The binder covered a broad surface of its target, a bacterial ChsH2 rubredoxin-like zinc ribbon domain-containing protein. That surface combined largely hydrophobic strands with loops offering prolines, charged side chains and exposed backbone. All structures and binding outcomes described here were computed, not measured.

Target sequence: MSRTRAPVVARWFAGEGEEFRLLGTRCRACASVFFPREDVQCRNPGCQGDDLEEVPLSRRGRVWSYTDSRYRPPSPYVTDPELPWEPHTLIAVELEAERMVVLGQAVPGVAVAELAVGMEVEVVPGVLHEDAETVWTTWQWRPTGVTG

Starting binder, a 94-residue miniprotein: FVEVSDELVQKYLNYFKRYFKKEGKKFNKKSLLEFLANIYEKAPYGKFDEDKFDEDEEYSDDFLFLVFFHYNNPFVKDPKEMVLLLKKILKELQ

The predicted pose of the binder on its target:
Amino acid sequence: MSRTRAPVVARWFAGEGEEFRLLGTRCRACASVFFPREDVQCRNPGCQGDDLEEVPLSRRGRVWSYTDSRYRPPSPYVTDPELPWEPHTLIAVELEAERMVVLGQAVPGVAVAELAVGMEVEVVPGVLHEDAETVWTTWQWRPTGVTG
Amino acid sequence: FVEVSDELVQKYLNYFKRYFKKEGKKFNKKSLLEFLANIYEKAPYGKFDEDKFDEDEEYSDDFLFLVFFHYNNPFVKDPKEMVLLLKKILKELQ
């Protein structure tokens, strides 16, 4: 079956394989980096800059925190009624160079028991959901197999 | 013991006031929460349901964390501080 592949959100990530990256925003005035992207003004509350540039973020980071084995959106968020809900683990990943924490799903098959704070992970493309015409892609975090 | 300064709260109030002015949008409790909640509408957190949204409702810490955390501020990284900061911002709004 051949379906179109499209990102669930435009220009938040790009690339393939080992070149896959999240795309953040850097303020040219204060050098702060943000994710998800910012198109209006610097997110540093002490900066009034608005000269923003897209930058790829570090591919690898370390687990900062994670949810239990089942995540359900808190009210008023709901699951999309047109798609099957599937349980997933969310992890928050610290990117040292950018001084930020980025949230995302763990890749399928990663059990909560396998996760640990400080564990190294890398960002990879994944599937959030599919409909009849489209495979909607997202980013996911995959353990690198390196402890510590 | 988590504590967020009044100075930081005021910086964010001024920041969001400027942001909403640039966007030509009214700045209040409802609009701020809708803005934050819609950043990740299709990302891994689920779908925002406007029909269930009530700006007068006291939302859970999980919701407040989620909407503010994905806004990700390099100056506030502690989850409890993020939630407290957002609560204080919302308290100043009508």

Each round altered the baseline, the best design so far, and only improvements were carried forward.

## Round 1: Y15F

Binder Y15, in helix 1, lay against target Q41, C42, R43 and P45, hydrogen-bonding to Q41 and the C42 backbone. Predicted binding of the Y15F variant was on par with the baseline. Phenylalanine kept the packing without the hydrogen bonds, suggesting that the hydroxyl contributed little.

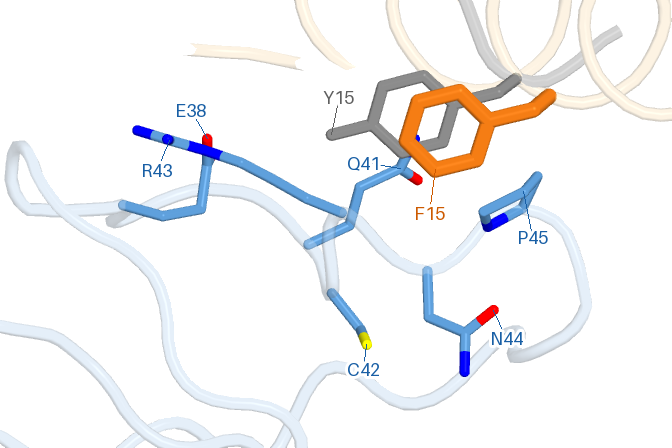
Y15F beside target Q41, C42, R43 and P45, with the old side chain gray, the new one orange and target residues blue. Here and below, any dashes link polar atoms that lie close in one sampled model; the text goes by what most predictions agree on, which may be fewer bonds.

## Round 2: Y15M

The same tyrosine, resting on the target's Q41–P45 loop, next became methionine. Y15M improved predicted binding and entered the baseline. M15 packed against target R43 and P45 and retained the backbone hydrogen bond to Q41. A flexible nonpolar chain may have fitted this loop more easily than a ring, although binder Y19 and K22 lost hydrogen bonds.

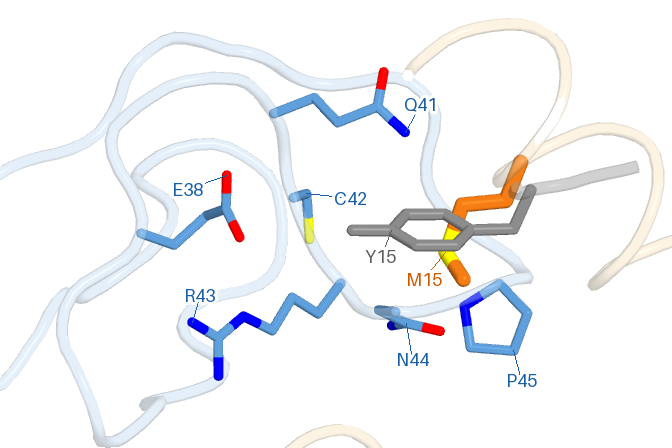
Y15M with target Q41, R43 and P45.

## Round 3: K11R+P44F

Binder K11, in helix 1, touched target P45, while binder P44, in helix 2, met target Q105 and W139. The paired change helped predicted binding, and both substitutions were kept. R11 stayed on target P45, and F44 reached target L90, L103, G104 and W139. An aromatic ring plausibly covered these hydrophobic strands better, but this round alone could not apportion the credit.

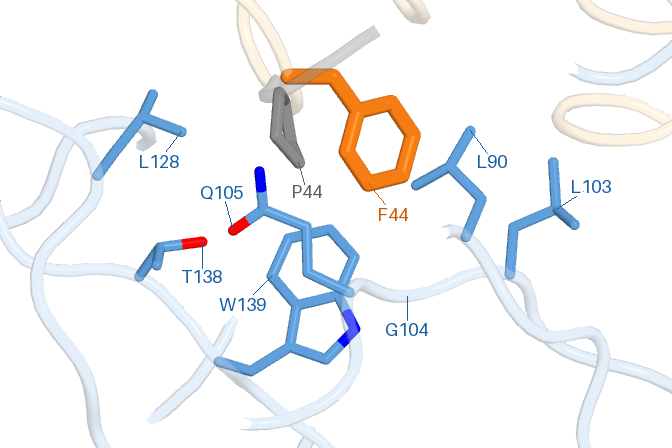
P44F among target L90, L103, G104 and W139.

## Round 4: V67Y

Binder V67, in helix 3, had no lasting target contact in the current baseline. The V67Y variant was predicted to bind about equally well. Tyrosine found no steady partner either, which probably explained the indifference.

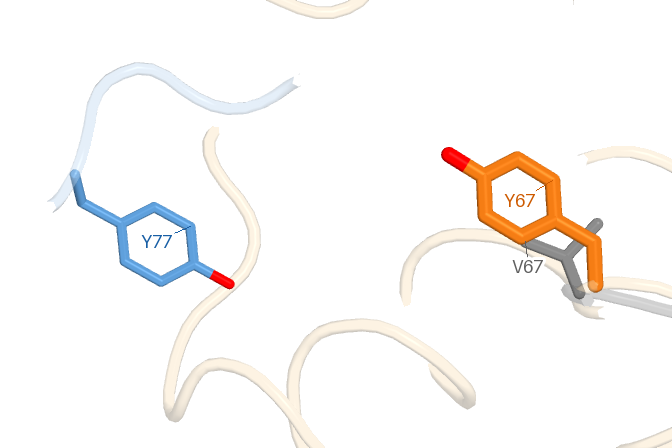
V67Y with target Y77.

## Round 5: G46Q+F63Y

Binder loop residue G46 grazed target V8, L128 and H129, and F63, in binder helix 3, rested on target P74. G46Q+F63Y weakened predicted binding. Q46 met target P73 and Y63 added target Y77, but binder I39 and F44 lost target W12 and W139, respectively. Giving up that tryptophan packing may have been costly, though neither change could be blamed individually.

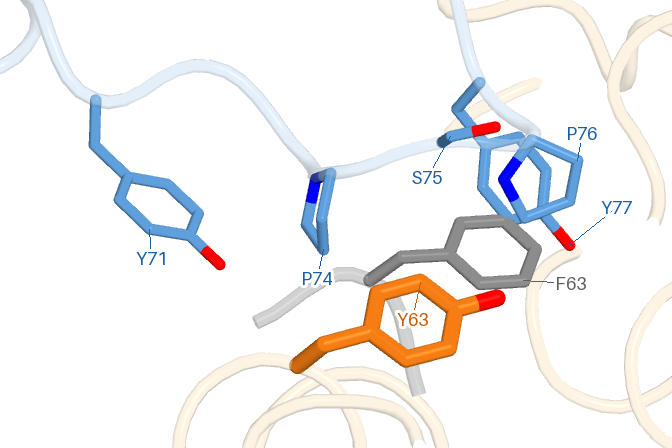
F63Y near target P74, P76 and Y77.

## Round 6: E41K

Binder E41, in helix 2, made no steady contact with the target. The E41K change hurt predicted binding. Lysine only brushed target Y77, while binder I39 lost target W12 and binder F69 lost target W64. The charge reversal may therefore have acted indirectly, by disturbing packing elsewhere.

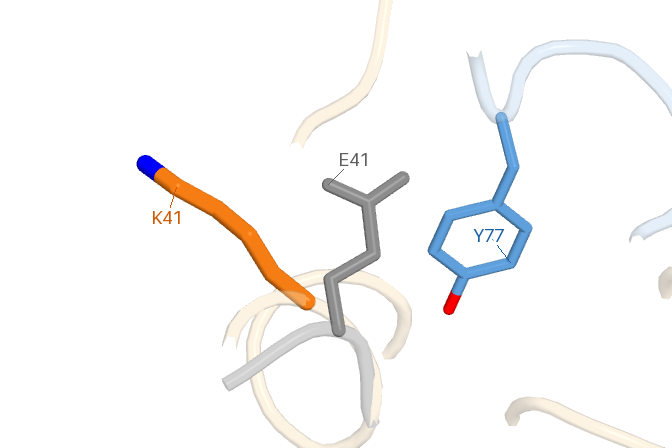
E41K with target Y77.

## Round 7: Y19W

Binder Y19, in helix 1, lay on target V40 and Q41, with a backbone hydrogen bond to the latter. Modelled binding of the Y19W variant was weaker than the baseline's. Tryptophan kept the packing and hydrogen-bonded to target E38 instead, but binder K52, F63 and L66 lost contacts. Accommodating the larger ring perhaps loosened other parts of the interface.

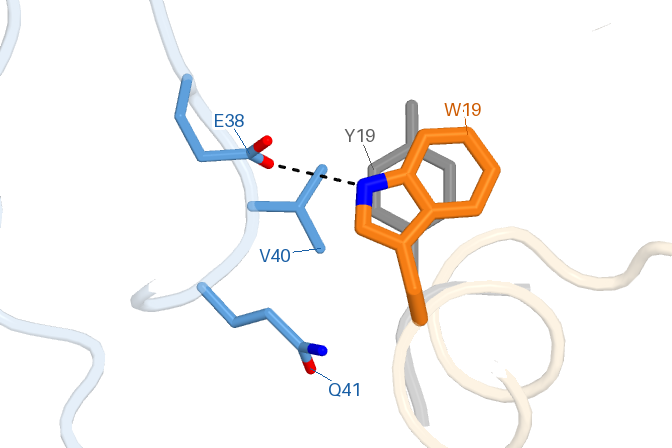
Y19W beside target E38, V40 and Q41.

## Round 8: D62W

Binder D62, in helix 3, had no consistent target partner. D62W greatly weakened predicted binding. Tryptophan reached target T67 and L90, but the binder shifted, and its Y19, I39 and A43 lost interactions. The added bulk seemed to gain local packing at the expense of the overall fit.

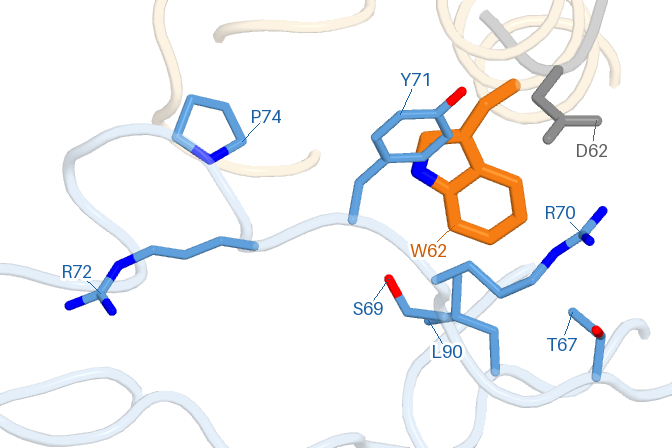
D62W near target T67, Y71 and L90.

## Round 9: M15Y+I39L

Binder M15 contacted target Q41 and R43, while I39, in binder helix 2, touched target W12 and P36. The combined change was neutral for predicted binding, so M15 and I39 stayed. Y15 added packing on target Q41 and P45, whereas L39 kept only target W12. Given round 2, either the changes offset each other or methionine's advantage depended on its surroundings.

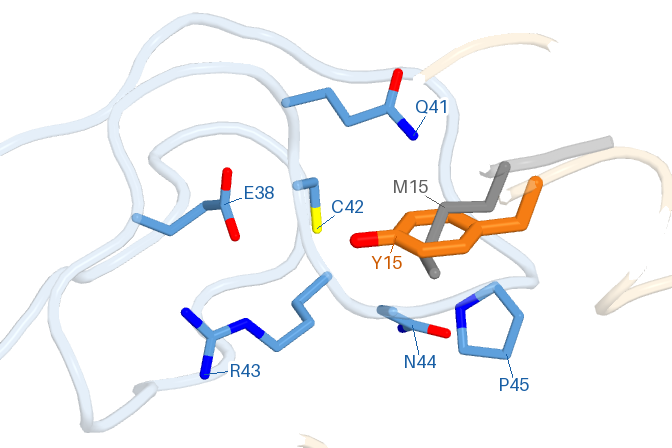
M15Y with target Q41, R43 and P45.

## Round 10: R11K

Binder R11, which lay against target P45, reverted to lysine. The R11K variant matched the baseline in predicted binding, and arginine remained. Lysine made the same contact, so either long side chain apparently served. This pointed to P44F as the source of the gain in round 3.

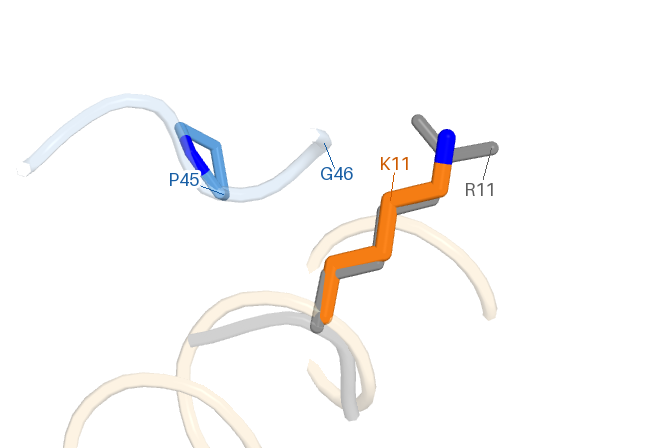
R11K beside target P45 and G46.

## Round 11: P74N

Binder P74, in the loop after helix 3, sat against target F34. P74N improved predicted binding and joined the baseline. Asparagine kept that contact and hydrogen-bonded to the target's V33 backbone. Proline cannot donate a hydrogen bond, so the new link was a likely reason, even though binder N73 lost its bond to the target's F35 backbone.

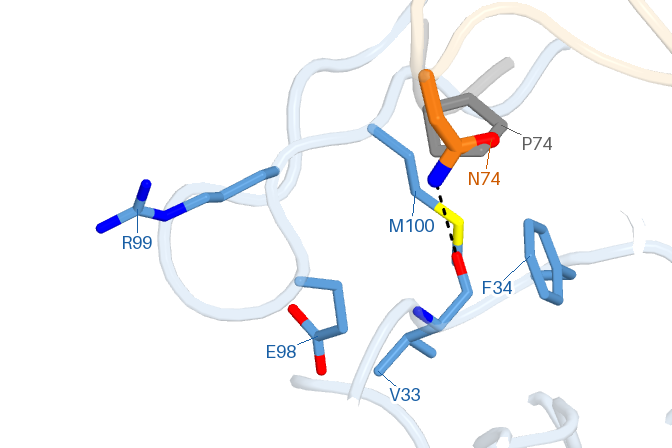
P74N beside target V33 and F34.

## Round 12: Y71N

Binder Y71, in helix 3, packed against target R43 and formed a backbone hydrogen bond with it. The Y71N change hurt predicted binding severely. Asparagine scarcely reached R43, and the binder moved on the target. The short side chain probably could not replace the broad face that a ring offers arginine.

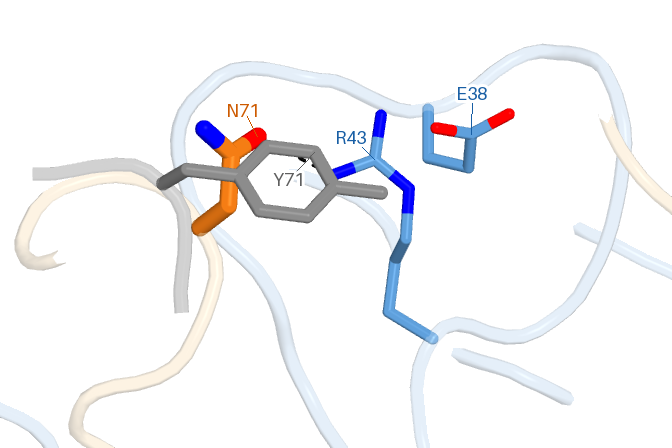
Y71N with target E38 and R43.

## Round 13: Y71E

Binder Y71, the partner of target R43, was then replaced by glutamate. Computed binding of the Y71E variant was far weaker than the baseline's. E71 touched R43 and formed a salt bridge with it, yet the backbone hydrogen bond disappeared and the binder again shifted. Complementary charge appeared to be no substitute for the tyrosine's shape.

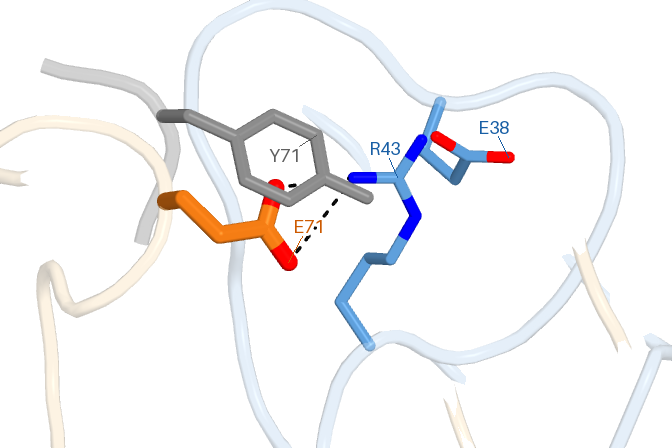
Y71E with target E38 and R43.

## Round 14: K22P

Binder K22, in helix 1, leaned on target V40 and formed a salt bridge with target D50. K22P weakened predicted binding. Proline held no steady contact, and the binder settled differently. Besides removing the charge, proline may have distorted the helix, since it lacks the backbone NH that helices rely on.

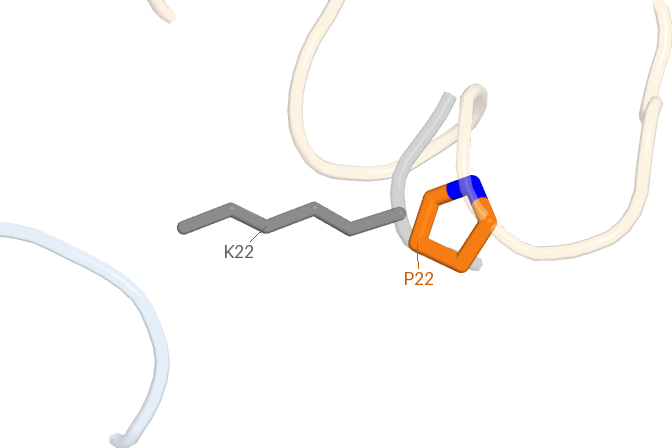
K22P, with the old binder overlaid on the new pose and no target residue near enough to draw.

## Round 15: D61E

Binder D61, in helix 3, had no persistent target contact. The D61E change hurt predicted binding. Glutamate had none either, yet the binder moved, separating its F69 from target L103 and its K77 from target V101. The local contacts did not explain why.

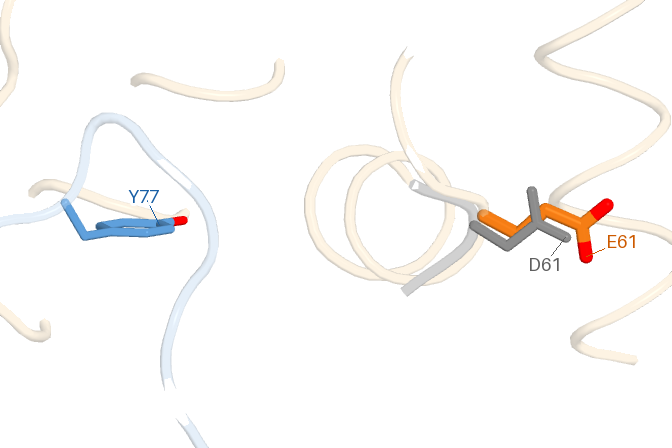
D61E with target Y77.

## Round 16: R11N+Y40H

Binder R11 touched target P45, and Y40, in binder helix 2, skimmed target L90 and L103. The R11N+Y40H variant was predicted to bind far more weakly than the baseline. N11 kept target P45 and H40 met target Y77, but the binder shifted, losing packing by its I39 and Y45. Histidine may have suited the hydrophobic strands poorly, though neither change was tested alone.

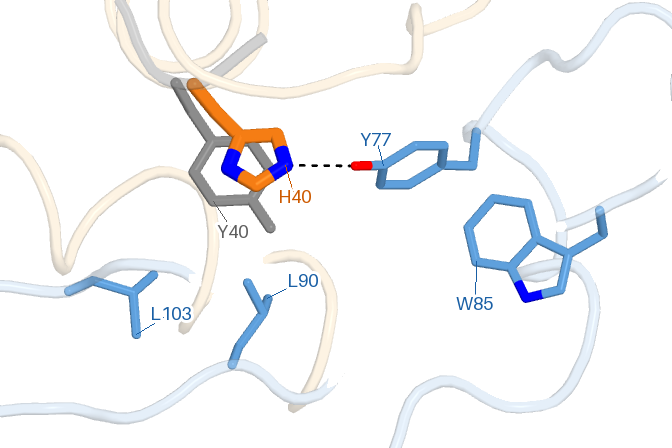
Y40H among target Y77, W85, L90 and L103.

## The resulting design

The best design carried K11R+Y15M+P44F+P74N. It was predicted to bind far better than the start, with a confidently modelled interface.

Final sequence: FVEVSDELVQRYLNMFKRYFKKEGKKFNKKSLLEFLANIYEKAFYGKFDEDKFDEDEEYSDDFLFLVFFHYNNNFVKDPKEMVLLLKKILKELQ

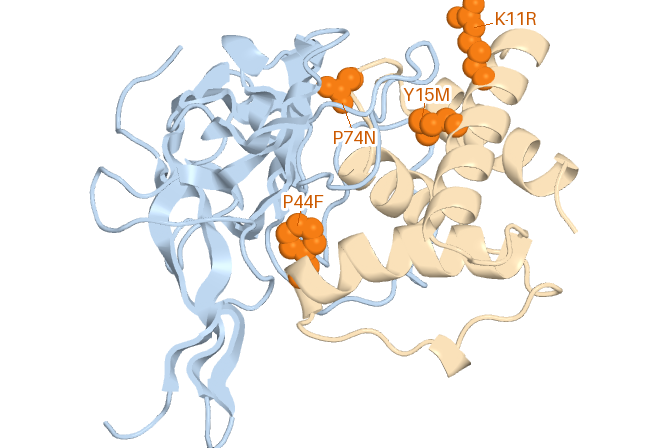
The final complex, with the target pale blue, the binder pale orange and the side chains changed from the start as orange spheres.

## What the predictions favored

On the target's hydrophobic strands, the predictions favored an aromatic ring at binder position 44, covering target L90, L103 and W139, supported by packing from binder I39 and F69. At binder position 74, they favored a hydrogen-bond donor able to reach the target's V33 backbone.

Along the target's V40–D50 loop, they favored binder tyrosine at 71 against target R43, tyrosine over tryptophan at 19, and lysine at 22 near target D50. Methionine suited binder position 15, though perhaps not in every context, and either lysine or arginine served at 11.

They disfavored short polar or acidic replacements for binder Y71, proline at 22 and tryptophan at 62, as well as G46Q+F63Y and R11N+Y40H. Even binder E41 and D61, which lacked steady contacts, were sensitive to substitution. Every variant that shifted the binder on the target was predicted to bind worse, whatever new contacts it gained.